The target is bacterial 8-oxo-dGTP diphosphatase: MGLVTAALIEEEQRILIAQRGRSKRFGRQWEFPGGKIMQGETPEACLRREIEEELNLKVRVEELFCTVHHQYPDFFIELMAFWCTIVGGSLELEEHEQVQWVTVPEMKKYDFVEADLDIIAALSNNWHKTKD

The starting antibody Fv, numbered sequentially along each chain, is: VH: EVQLQESGTELVKPGASVKISCKASGYTFNHFVMHWVKQRPEQGLEWIGYILPVLEITKYNEKFKVKATLTADQSSSTAYMQLNSLTSEDSAVYFCKRNVSFVGAFDYWGQGTTLTVSS VL: DIELTQSPSSLSASLGGKVTITCKASQDISNDVGWYQHKPGKGPRLLIHYSSKLLPGIPSRFRGSGSGRDYSFSISNLEGGDIATYYCLQYYNNYTFGGGTKLEIK

Structure prediction before any mutation:
């Protein structure tokens, strides 16, 4: 079983999305930043670590928004998406090509990693929060 | 039970357009990616692209970006593929396919739409 | 952009025999390979995913292996019901099918 986290970092009804580095798997596709949970690490601690490593931002991890399951015959991957608030740091891109602050409807303009489309679908059901 | 019902056989003339449908049932249509695949006897299978219906988020195989347009009607739970400027090379069987997951334990395919382009 | 070269394009073999099909990717695809069986008049059926993992209900006489760029699929104890065209599929980045292998028996 693979446990993965994603951060939904929101400011003024826009959510931060990040473009993957061109030499990485899914290069130049867009994602919600996050990563794999390490042994002995809570999902919240994982997100704080990954966001600081990737973006040089300190975040407060808020409530769990959704959990997305990708089921395989022998195992499954669980992707946990949390709302996050920036509480410190200054944005520096360590691995990503660029970032954008977007509303949920605007996300269709971006070539997302297919796995993250499930998070977008969940956001669309509750996206009144991101309307202007 | 997930079911994907396609529009069946289409006979069209060169230069025309056609819109192939895929009606879904047995699941929440808006929330799952729908793929389209082209099958020709001598060229095999080709991935055309996908659509996420809830926002009409699409991605296309570069080969098909001009040829195909994917849309979805959430109210009827139906995905559509429009093929333009038809030639004999577009004669094929076209499948819609839902992933249960990215590598899904279950693989749901429509029955296929046979498109024949003849002069 | 990832190409799959599938070999051979056709095979003829005897009942009870064994066949092997290969699939070579233009880059490392980290075992993100599936193997499909396609019979006329039906949609393709996924047999193996992640290079070697059988789907539920698929007999163990179907086997997959490989890593990196080089992948293999074999069918042992061939049965008449195995007459089909077989495809590899990569799903590492986008989706690419191999050219297919038509299997005939006898």
């Amino acid at each position: 079983m693979g446990l993965v986290t994603a951060a939904l970092i929101e400011e003024e009804q826009r959510i931060l999305i990040a473009q993957r580095g061109r030499s990485k798997r899914f290069g130049r596709q867009w994602e919600f930043p996050g990563g794999k949970i390490m042994q002995g690490e809570t999902p919240e601690a994982c997100l704080r670590r990954e966001i600081e490593e990737e973006l040089n931002l300190k975040v407060r991890v808020e409530e769990l928004f959704c959990t997305v399951h990708h089921q395989y015959p022998d195992f499954f991957i669980e992707l946990m998406a949390f709302w996050c608030t920036i509480v410190g740091g200054s944005l520096e891109l360590e691995e990503h090509e660029q970032v954008q602050w977007v509303t949920v409807p605007e996300m269709k303009k971006y070539d997302f990693v297919e796995a993250d489309l499930d998070i977008i679908a969940a956001l669309s059901n509750n996206w009144h929060k991101t309307k202007d | 039970e997930v079911q994907l019902q396609e529009s069946g056989t289409e006979l069209v003339k060169p230069g025309a357009s056609v819109k192939i449908s895929c009606k879904a049932s047995g699941y929440t249509f808006n929330h799952f990616v729908m793929h389209w695949v082209k099958q020709r006897p001598e060229q095999g299978l080709e991935w055309i692209g996908y659509i996420l219906p809830v926002l009409e988020i699409t991605k296309y195989n570069e080969k098909f970006k001009v040829k195909a347009t994917l849309t979805a009607d959430q109210s009827s739970s139906t995905a559509y593929m429009q093929l333009n400027s038809l030639t004999s090379e577009d004669s094929a069987v076209y499948f819609c396919k839902r992933n249960v997951s990215f590598v899904g334990a279950f693989d749901y395919w429509g029955q296929g739409t046979t498109l024949t382009v003849s002069s | 952009d990832i190409e799959l070269t599938q070999s051979p394009s056709s095979l003829s073999a005897s009942l009870g025999g064994k066949v092997t099909i290969t699939c070579k990717a233009s880059q490392d695809i980290s075992n993100d390979v599936g193997w499909y069986q396609h019979k006329p008049g039906k949609g393709p059926r996924l047999l193996i995913h992640y290079s070697s993992k059988l789907l539920p209900g698929i007999p163990s006489r179907f086997r997959g292996s490989g890593s990196g760029r080089d992948y293999s699929f074999s069918i042992s104890n061939l049965e008449g019901g195995d007459i089909a065209t077989y495809y590899c599929l990569q799903y590492y980045n986008n989706y690419t099918f191999g050219g297919g292998t038509k299997l005939e028996i006898k």

All structures and binding effects here are computed rather than measured, and may be mistaken.

## Design 1

Heavy-chain Phe102 rests against target His70 and Ala115, while light-chain Leu55 grazes target Pro73. Does tyrosine in place of Phe102, with phenylalanine in place of Leu55, weaken the binder's hold?

Yes, the predicted hold is reduced, so the start remains the baseline. No reliable pose emerges to explain why.

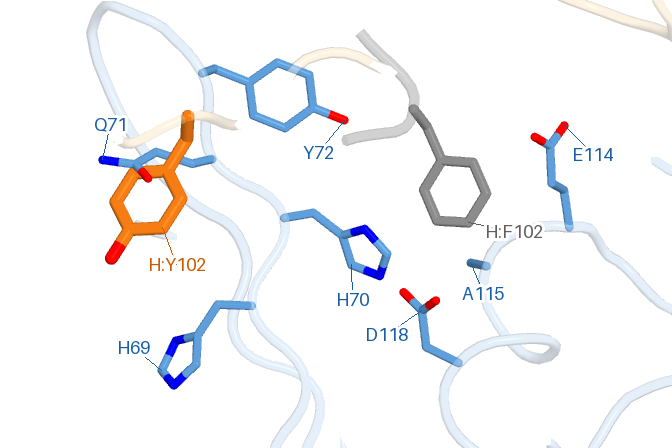
Tyrosine in place of heavy-chain Phe102, overlaid on the earlier pose near target His70 and Ala115 (old side chain gray, new orange, target blue). The close-ups each come from a single predicted structure, whose polar contacts are dashed; the discussion ignores those that don't recur across predictions.

## Design 2

Light-chain Asp32 forms a salt bridge with target Arg25, which light-chain Tyr91 only brushes. Should tyrosine in place of Asp32, with glycine in place of Tyr91, be avoided?

No, predicted binding rises greatly, making this the baseline. Tyr32 lies against target Arg25, Asp74 and Phe75, and the Gly91 backbone hydrogen-bonds to Arg25. The antibody shifts, gaining contacts with target Gln71, Pro73 and Glu114 while losing packing at His70 and Ala115. Glycine may make room for this fit, though neither swap is tested alone.

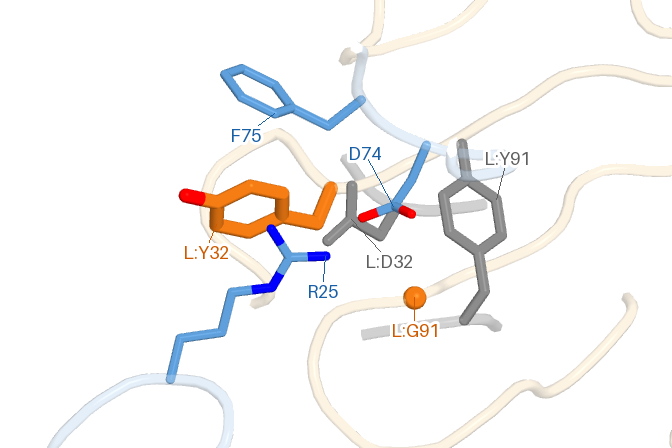
Tyrosine and glycine in place of light-chain Asp32 and Tyr91, with target Arg25, Asp74 and Phe75.

## Design 3

Heavy-chain Tyr50 and Leu52 both touch target Leu117, and reach target Glu114 and Ala121 respectively. Is binding impaired by glycine in place of Tyr50 and asparagine in place of Leu52?

Yes, predicted binding is badly impaired, and the baseline stands. The pose is uncertain, but these swaps probably strip hydrophobic cover from the target's helix.

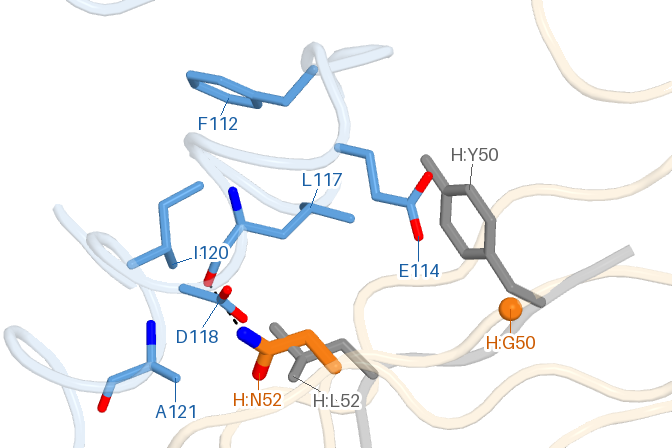
Glycine and asparagine in place of heavy-chain Tyr50 and Leu52, near target Glu114, Leu117 and Ala121.

## Design 4

Light-chain Tyr50 meets target Phe75 and bonds backbone to backbone with target Asp74; light-chain Leu55 now skims target Gln71. Does histidine in place of Tyr50, with phenylalanine in place of Leu55, damage binding?

It does; modelled binding suffers severely, and both swaps are dropped. Histidine may cover Phe75 poorly, but there is no dependable pose, and Phe55, shared with design 1, is also suspect.

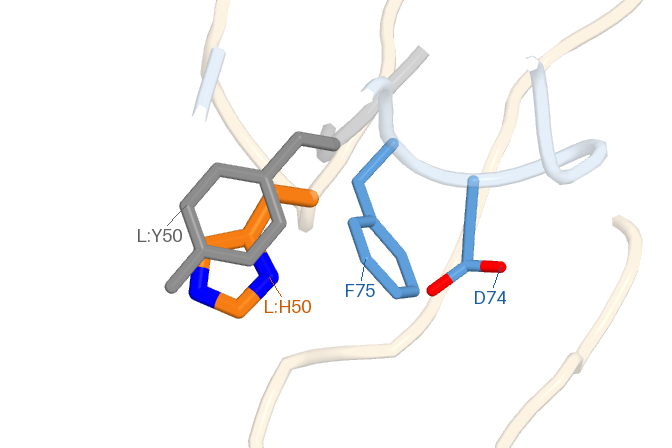
Histidine in place of light-chain Tyr50, beside target Asp74 and Phe75.

## Design 5

Light-chain Tyr32 contacts target Arg25, Asp74 and Phe75. Light-chain His49 hydrogen-bonds to target Gln71 and lies along Asp74 to Phe76. What do aspartate in place of Tyr32 and isoleucine in place of His49 do to the interaction?

They are predicted to loosen it greatly, so the baseline stays. No trustworthy pose results, but isoleucine cannot supply histidine's hydrogen bond, and aspartate may repel Asp74.

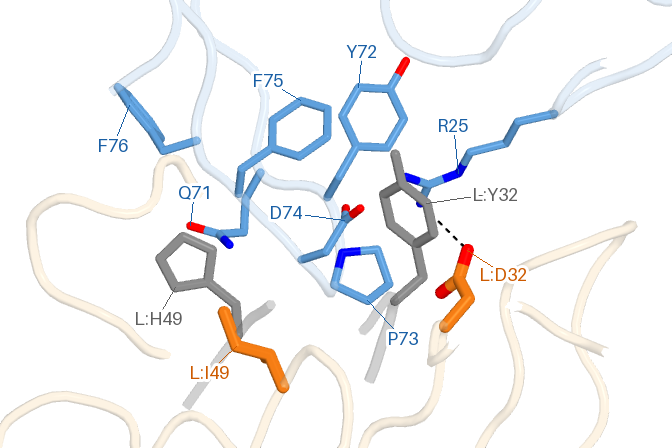
Aspartate and isoleucine in place of light-chain Tyr32 and His49, near target Arg25, Gln71 and Asp74.

## Design 6

Beside light-chain Tyr32, which spans target Arg25, Asp74 and Phe75, light-chain Val33 just reaches Asp74. Does glutamine in place of Tyr32, with serine in place of Val33, reduce the hold?

Yes, the computed hold is far weaker, and neither is kept. The pose is unresolved, though a second setback on replacing Tyr32 suggests its ring matters.

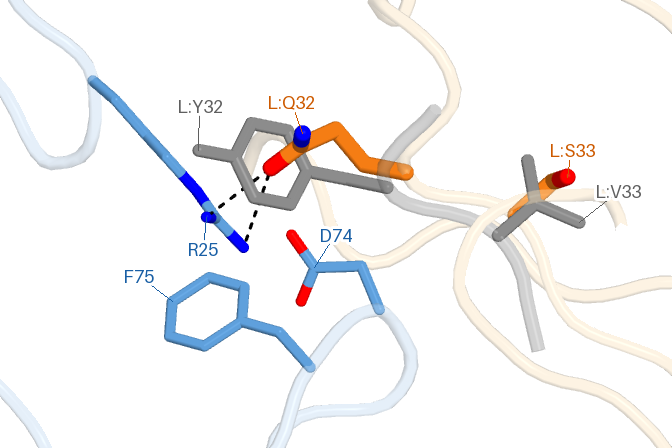
Glutamine and serine in place of light-chain Tyr32 and Val33, with target Arg25, Asp74 and Phe75.

## Design 7

Heavy-chain Val100 touches target Gln71 and shares a backbone hydrogen bond with it; heavy-chain Phe102 now grazes target His69 and Phe76. Should glycine in place of Val100 and serine in place of Phe102 be avoided?

No, they boost predicted binding and enter the baseline. Gly100 keeps the backbone bond, which needs no side chain, and Ser102 remains peripheral. Hydrogen bonds appear from heavy-chain His31 to target Asn125 and from light-chain Asn93 to target Gln29, perhaps because a more flexible loop lets the antibody settle.

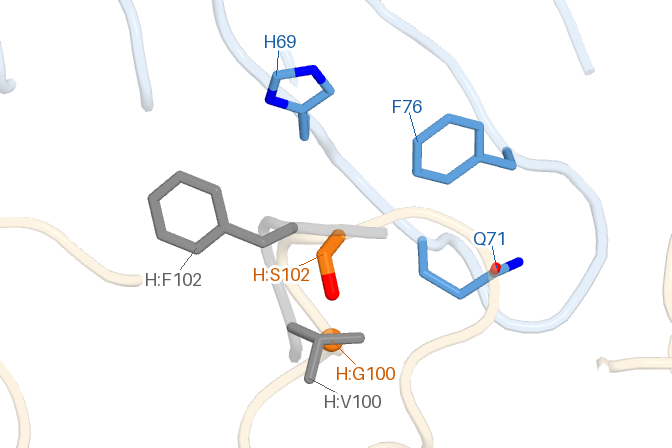
Glycine and serine in place of heavy-chain Val100 and Phe102, with target His69, Gln71 and Phe76.

## Design 8

Heavy-chain Leu55 skims target Val104, Lys108, Ile120 and Ser124. Light-chain Asn31 brushes target Asp74, and light-chain Leu89 presses on target Pro73. Is binding impaired by phenylalanine, proline and alanine in place of Leu55, Asn31 and Leu89, respectively?

Yes, heavily in the prediction, so the baseline holds. Phe55 packs against Val104, Ile120 and Ser124, but Pro31 has no stable contact and Ala89 scarcely reaches Pro73. Light-chain Tyr32 also loses target Phe75. The light-chain losses probably outweigh the added packing.

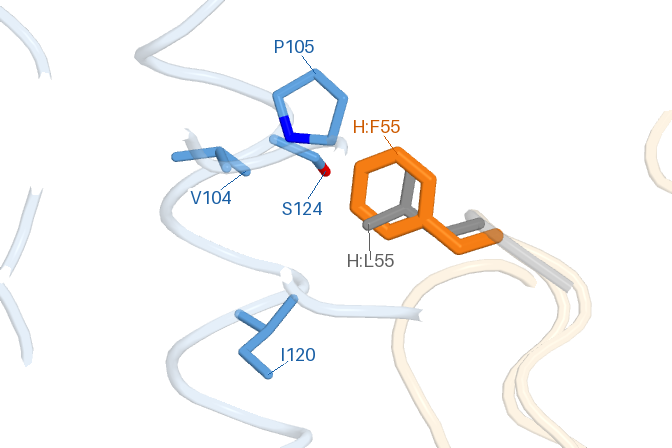
Phenylalanine in place of heavy-chain Leu55, near target Val104, Ile120 and Ser124.

## Design 9

Heavy-chain Thr28 has no lasting contact, and heavy-chain Ser102 grazes target His69, Gln71 and Phe76. Light-chain Tyr92 lies against target Lys24 and Arg25 and hydrogen-bonds to the target backbone at Ser23 and Phe26. Do asparagine in place of Thr28, phenylalanine in place of Ser102 and tryptophan in place of Tyr92 damage binding?

They don't; predicted binding improves, giving a new baseline. Trp92 keeps tyrosine's contacts except the Ser23 bond, the heavy-chain swaps add none, and light-chain His49 loses target Phe75 and Phe76. These contacts do not explain the gain.

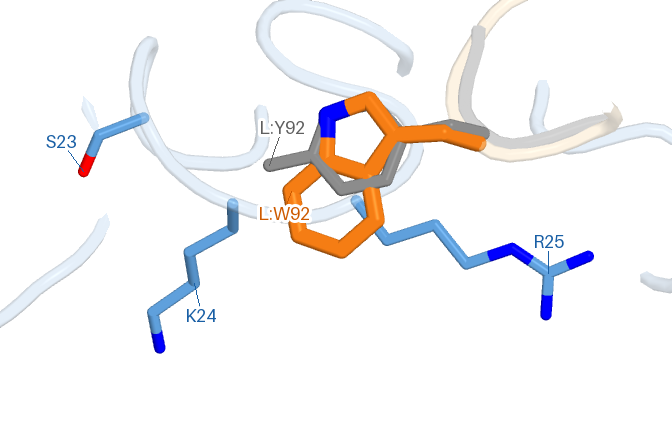
Tryptophan in place of light-chain Tyr92, beside target Ser23, Lys24 and Arg25.

## Design 10

Light-chain Trp92 engages target Lys24 to Phe26. Light-chain Asn93 touches Phe26 and hydrogen-bonds to target Gly27 and Gln29. What do phenylalanine in place of Trp92 and glutamine in place of Asn93 do to the interaction?

Nothing notable; the modelled interaction holds, and the baseline is unchanged. Phe92 preserves tryptophan's contacts, while Gln93 trades the Gln29 bond for one to Phe26's backbone. Keeping a ring and an amide apparently suffices.

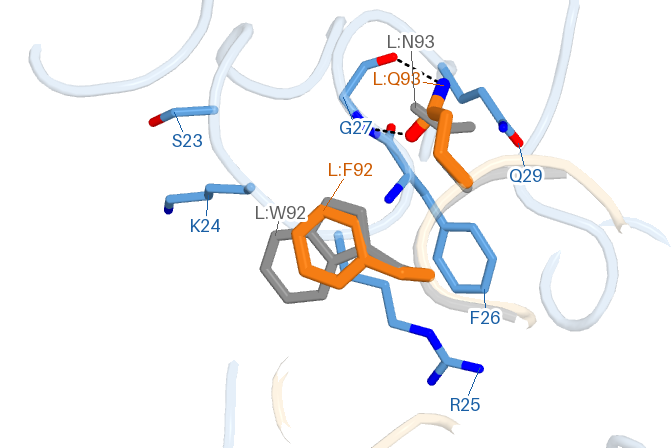
Phenylalanine and glutamine in place of light-chain Trp92 and Asn93, with target Arg25, Phe26 and Gln29.

## Design 11

Heavy-chain Tyr50 covers target Glu114 and Leu117, light-chain Gly91 bonds to target Arg25, and light-chain Trp92 lines target Lys24 to Phe26. Do asparagine, tyrosine and glutamine in place of Tyr50, Gly91 and Trp92, respectively, weaken the hold?

Yes, the predicted hold falls sharply, and all are discarded. Asn50 makes no steady contact and Gln92 only faint ones. Tyr91 meets target Pro73 and Asp74 in a shifted pose lacking heavy-chain bonds to target His70 and Gln71. Its bulk may displace the antibody, compounding the loss of two aromatic side chains.

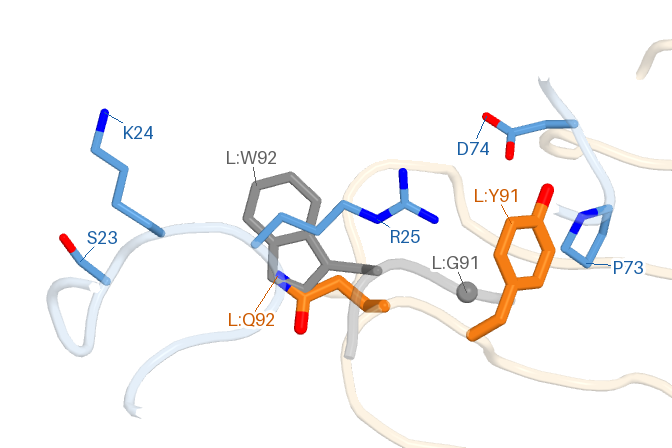
Tyrosine and glutamine in place of light-chain Gly91 and Trp92, near target Arg25, Pro73 and Asp74.

## Design 12

Light-chain Asn93 contacts target Phe26, Gly27 and Gln29; light-chain Tyr95 touches target Pro73 and hydrogen-bonds to target Glu114. Should serine in place of Asn93 and asparagine in place of Tyr95 be avoided?

Yes, computed binding drops steeply, so the baseline remains. Neither replacement keeps a stable contact, probably because both are too short, and heavy-chain bonds to target His70 and Gln71 are lost.

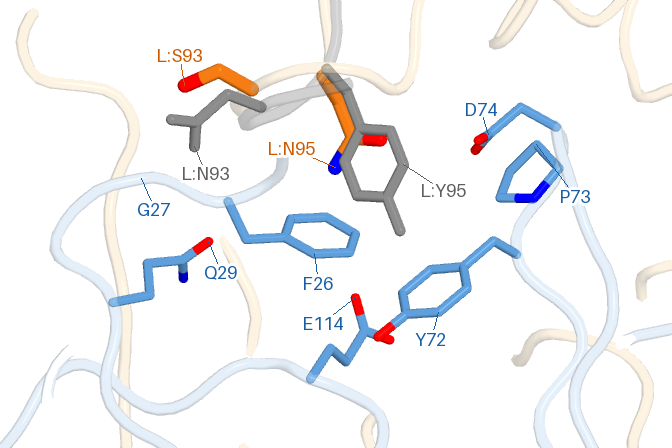
Serine and asparagine in place of light-chain Asn93 and Tyr95, with target Gln29, Pro73 and Glu114.

## Design 13

Heavy-chain Phe102 brushes target His69, Gln71 and Phe76, heavy-chain Ala105 grazes Gln71, and light-chain Gly91 bonds to target Arg25. Is binding impaired by asparagine, histidine and proline in place of Phe102, Ala105 and Gly91, respectively?

Yes, predicted binding is far poorer, and none is retained. Pro91 keeps the bond and adds target Pro73, while Asn102 and His105 stay marginal. Contacts with target His70, Gln71 and Phe75 are lost elsewhere, possibly because proline's rigidity or histidine's bulk distorts the loops.

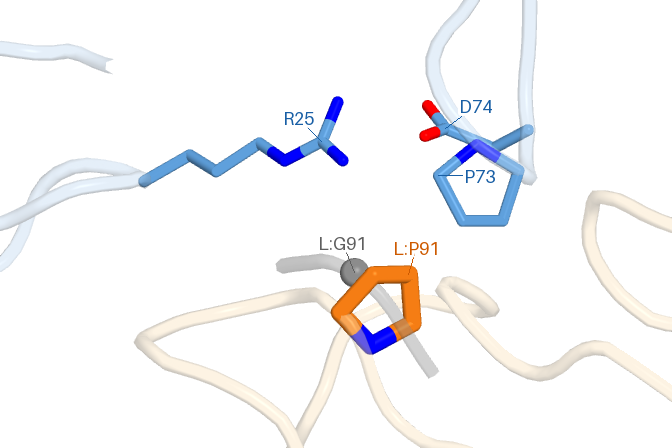
Proline in place of light-chain Gly91, beside target Arg25, Pro73 and Asp74.

## Design 14

Heavy-chain His31 sits against target Ala121 and Asn125, while light-chain Asn93 contacts target Phe26, Gly27 and Gln29. What do tryptophan in place of His31 and isoleucine in place of Asn93 do to the interaction?

They loosen it greatly in the model, leaving the baseline intact. Trp31 keeps histidine's partners, but Ile93 only skims Phe26 and Gly27. Losing the amide's hydrogen bonds seems the likelier cause.

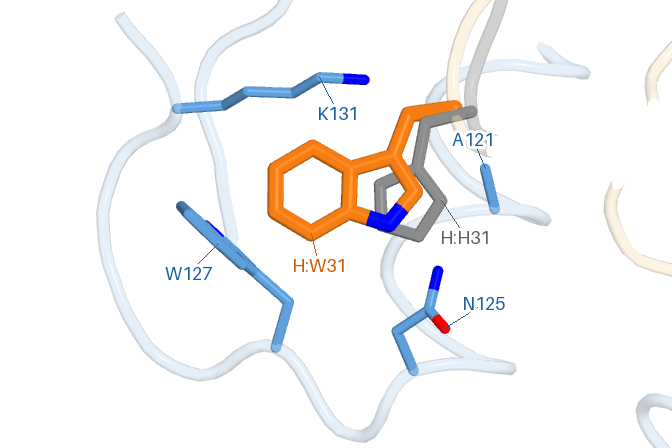
Tryptophan in place of heavy-chain His31, near target Ala121 and Asn125.

## What does this target want?

Design 9 is the best overall, predicted to bind far better than the start. It carries heavy-chain Asn28 and Gly100 and light-chain Tyr32, Gly91 and Trp92: VH: EVQLQESGTELVKPGASVKISCKASGYNFNHFVMHWVKQRPEQGLEWIGYILPVLEITKYNEKFKVKATLTADQSSSTAYMQLNSLTSEDSAVYFCKRNGSFVGAFDYWGQGTTLTVSS VL: DIELTQSPSSLSASLGGKVTITCKASQDISNYVGWYQHKPGKGPRLLIHYSSKLLPGIPSRFRGSGSGRDYSFSISNLEGGDIATYYCLQGWNNYTFGGGTKLEIK

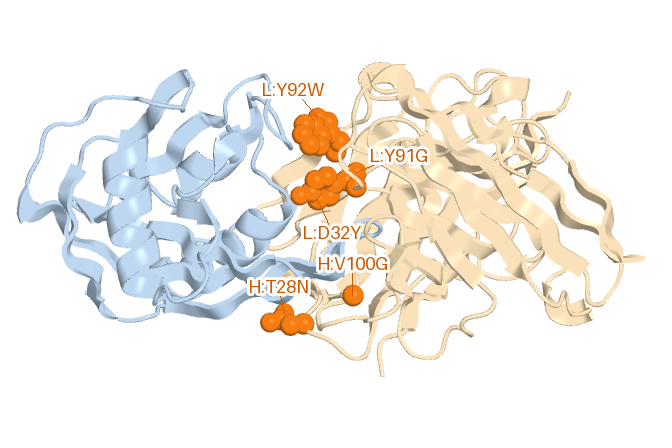
The final complex, with target pale blue, binder pale orange and changed side chains as orange spheres.

Along the target loops around Arg25 and Pro73, the predictions favor light-chain aromatics at 32, 50, 92 and 95, glycine at 91, an amide at 93, histidine at 49 and leucine at 89. On the heavy chain, they favor bulky Tyr50 and Leu52 over the target helix at Leu117. Heavy-chain His35 and Asn99 hydrogen-bond to target Glu114, heavy-chain Lys59 pairs with target Asp111, and heavy-chain glycines at 100 and 104 offer backbone bonds to target Gln71.

The predictions disfavor shrinking the packing residues, crowding light-chain 91 or removing the amide at light-chain 93. Because every swap comes with others, each single-position preference remains an inference.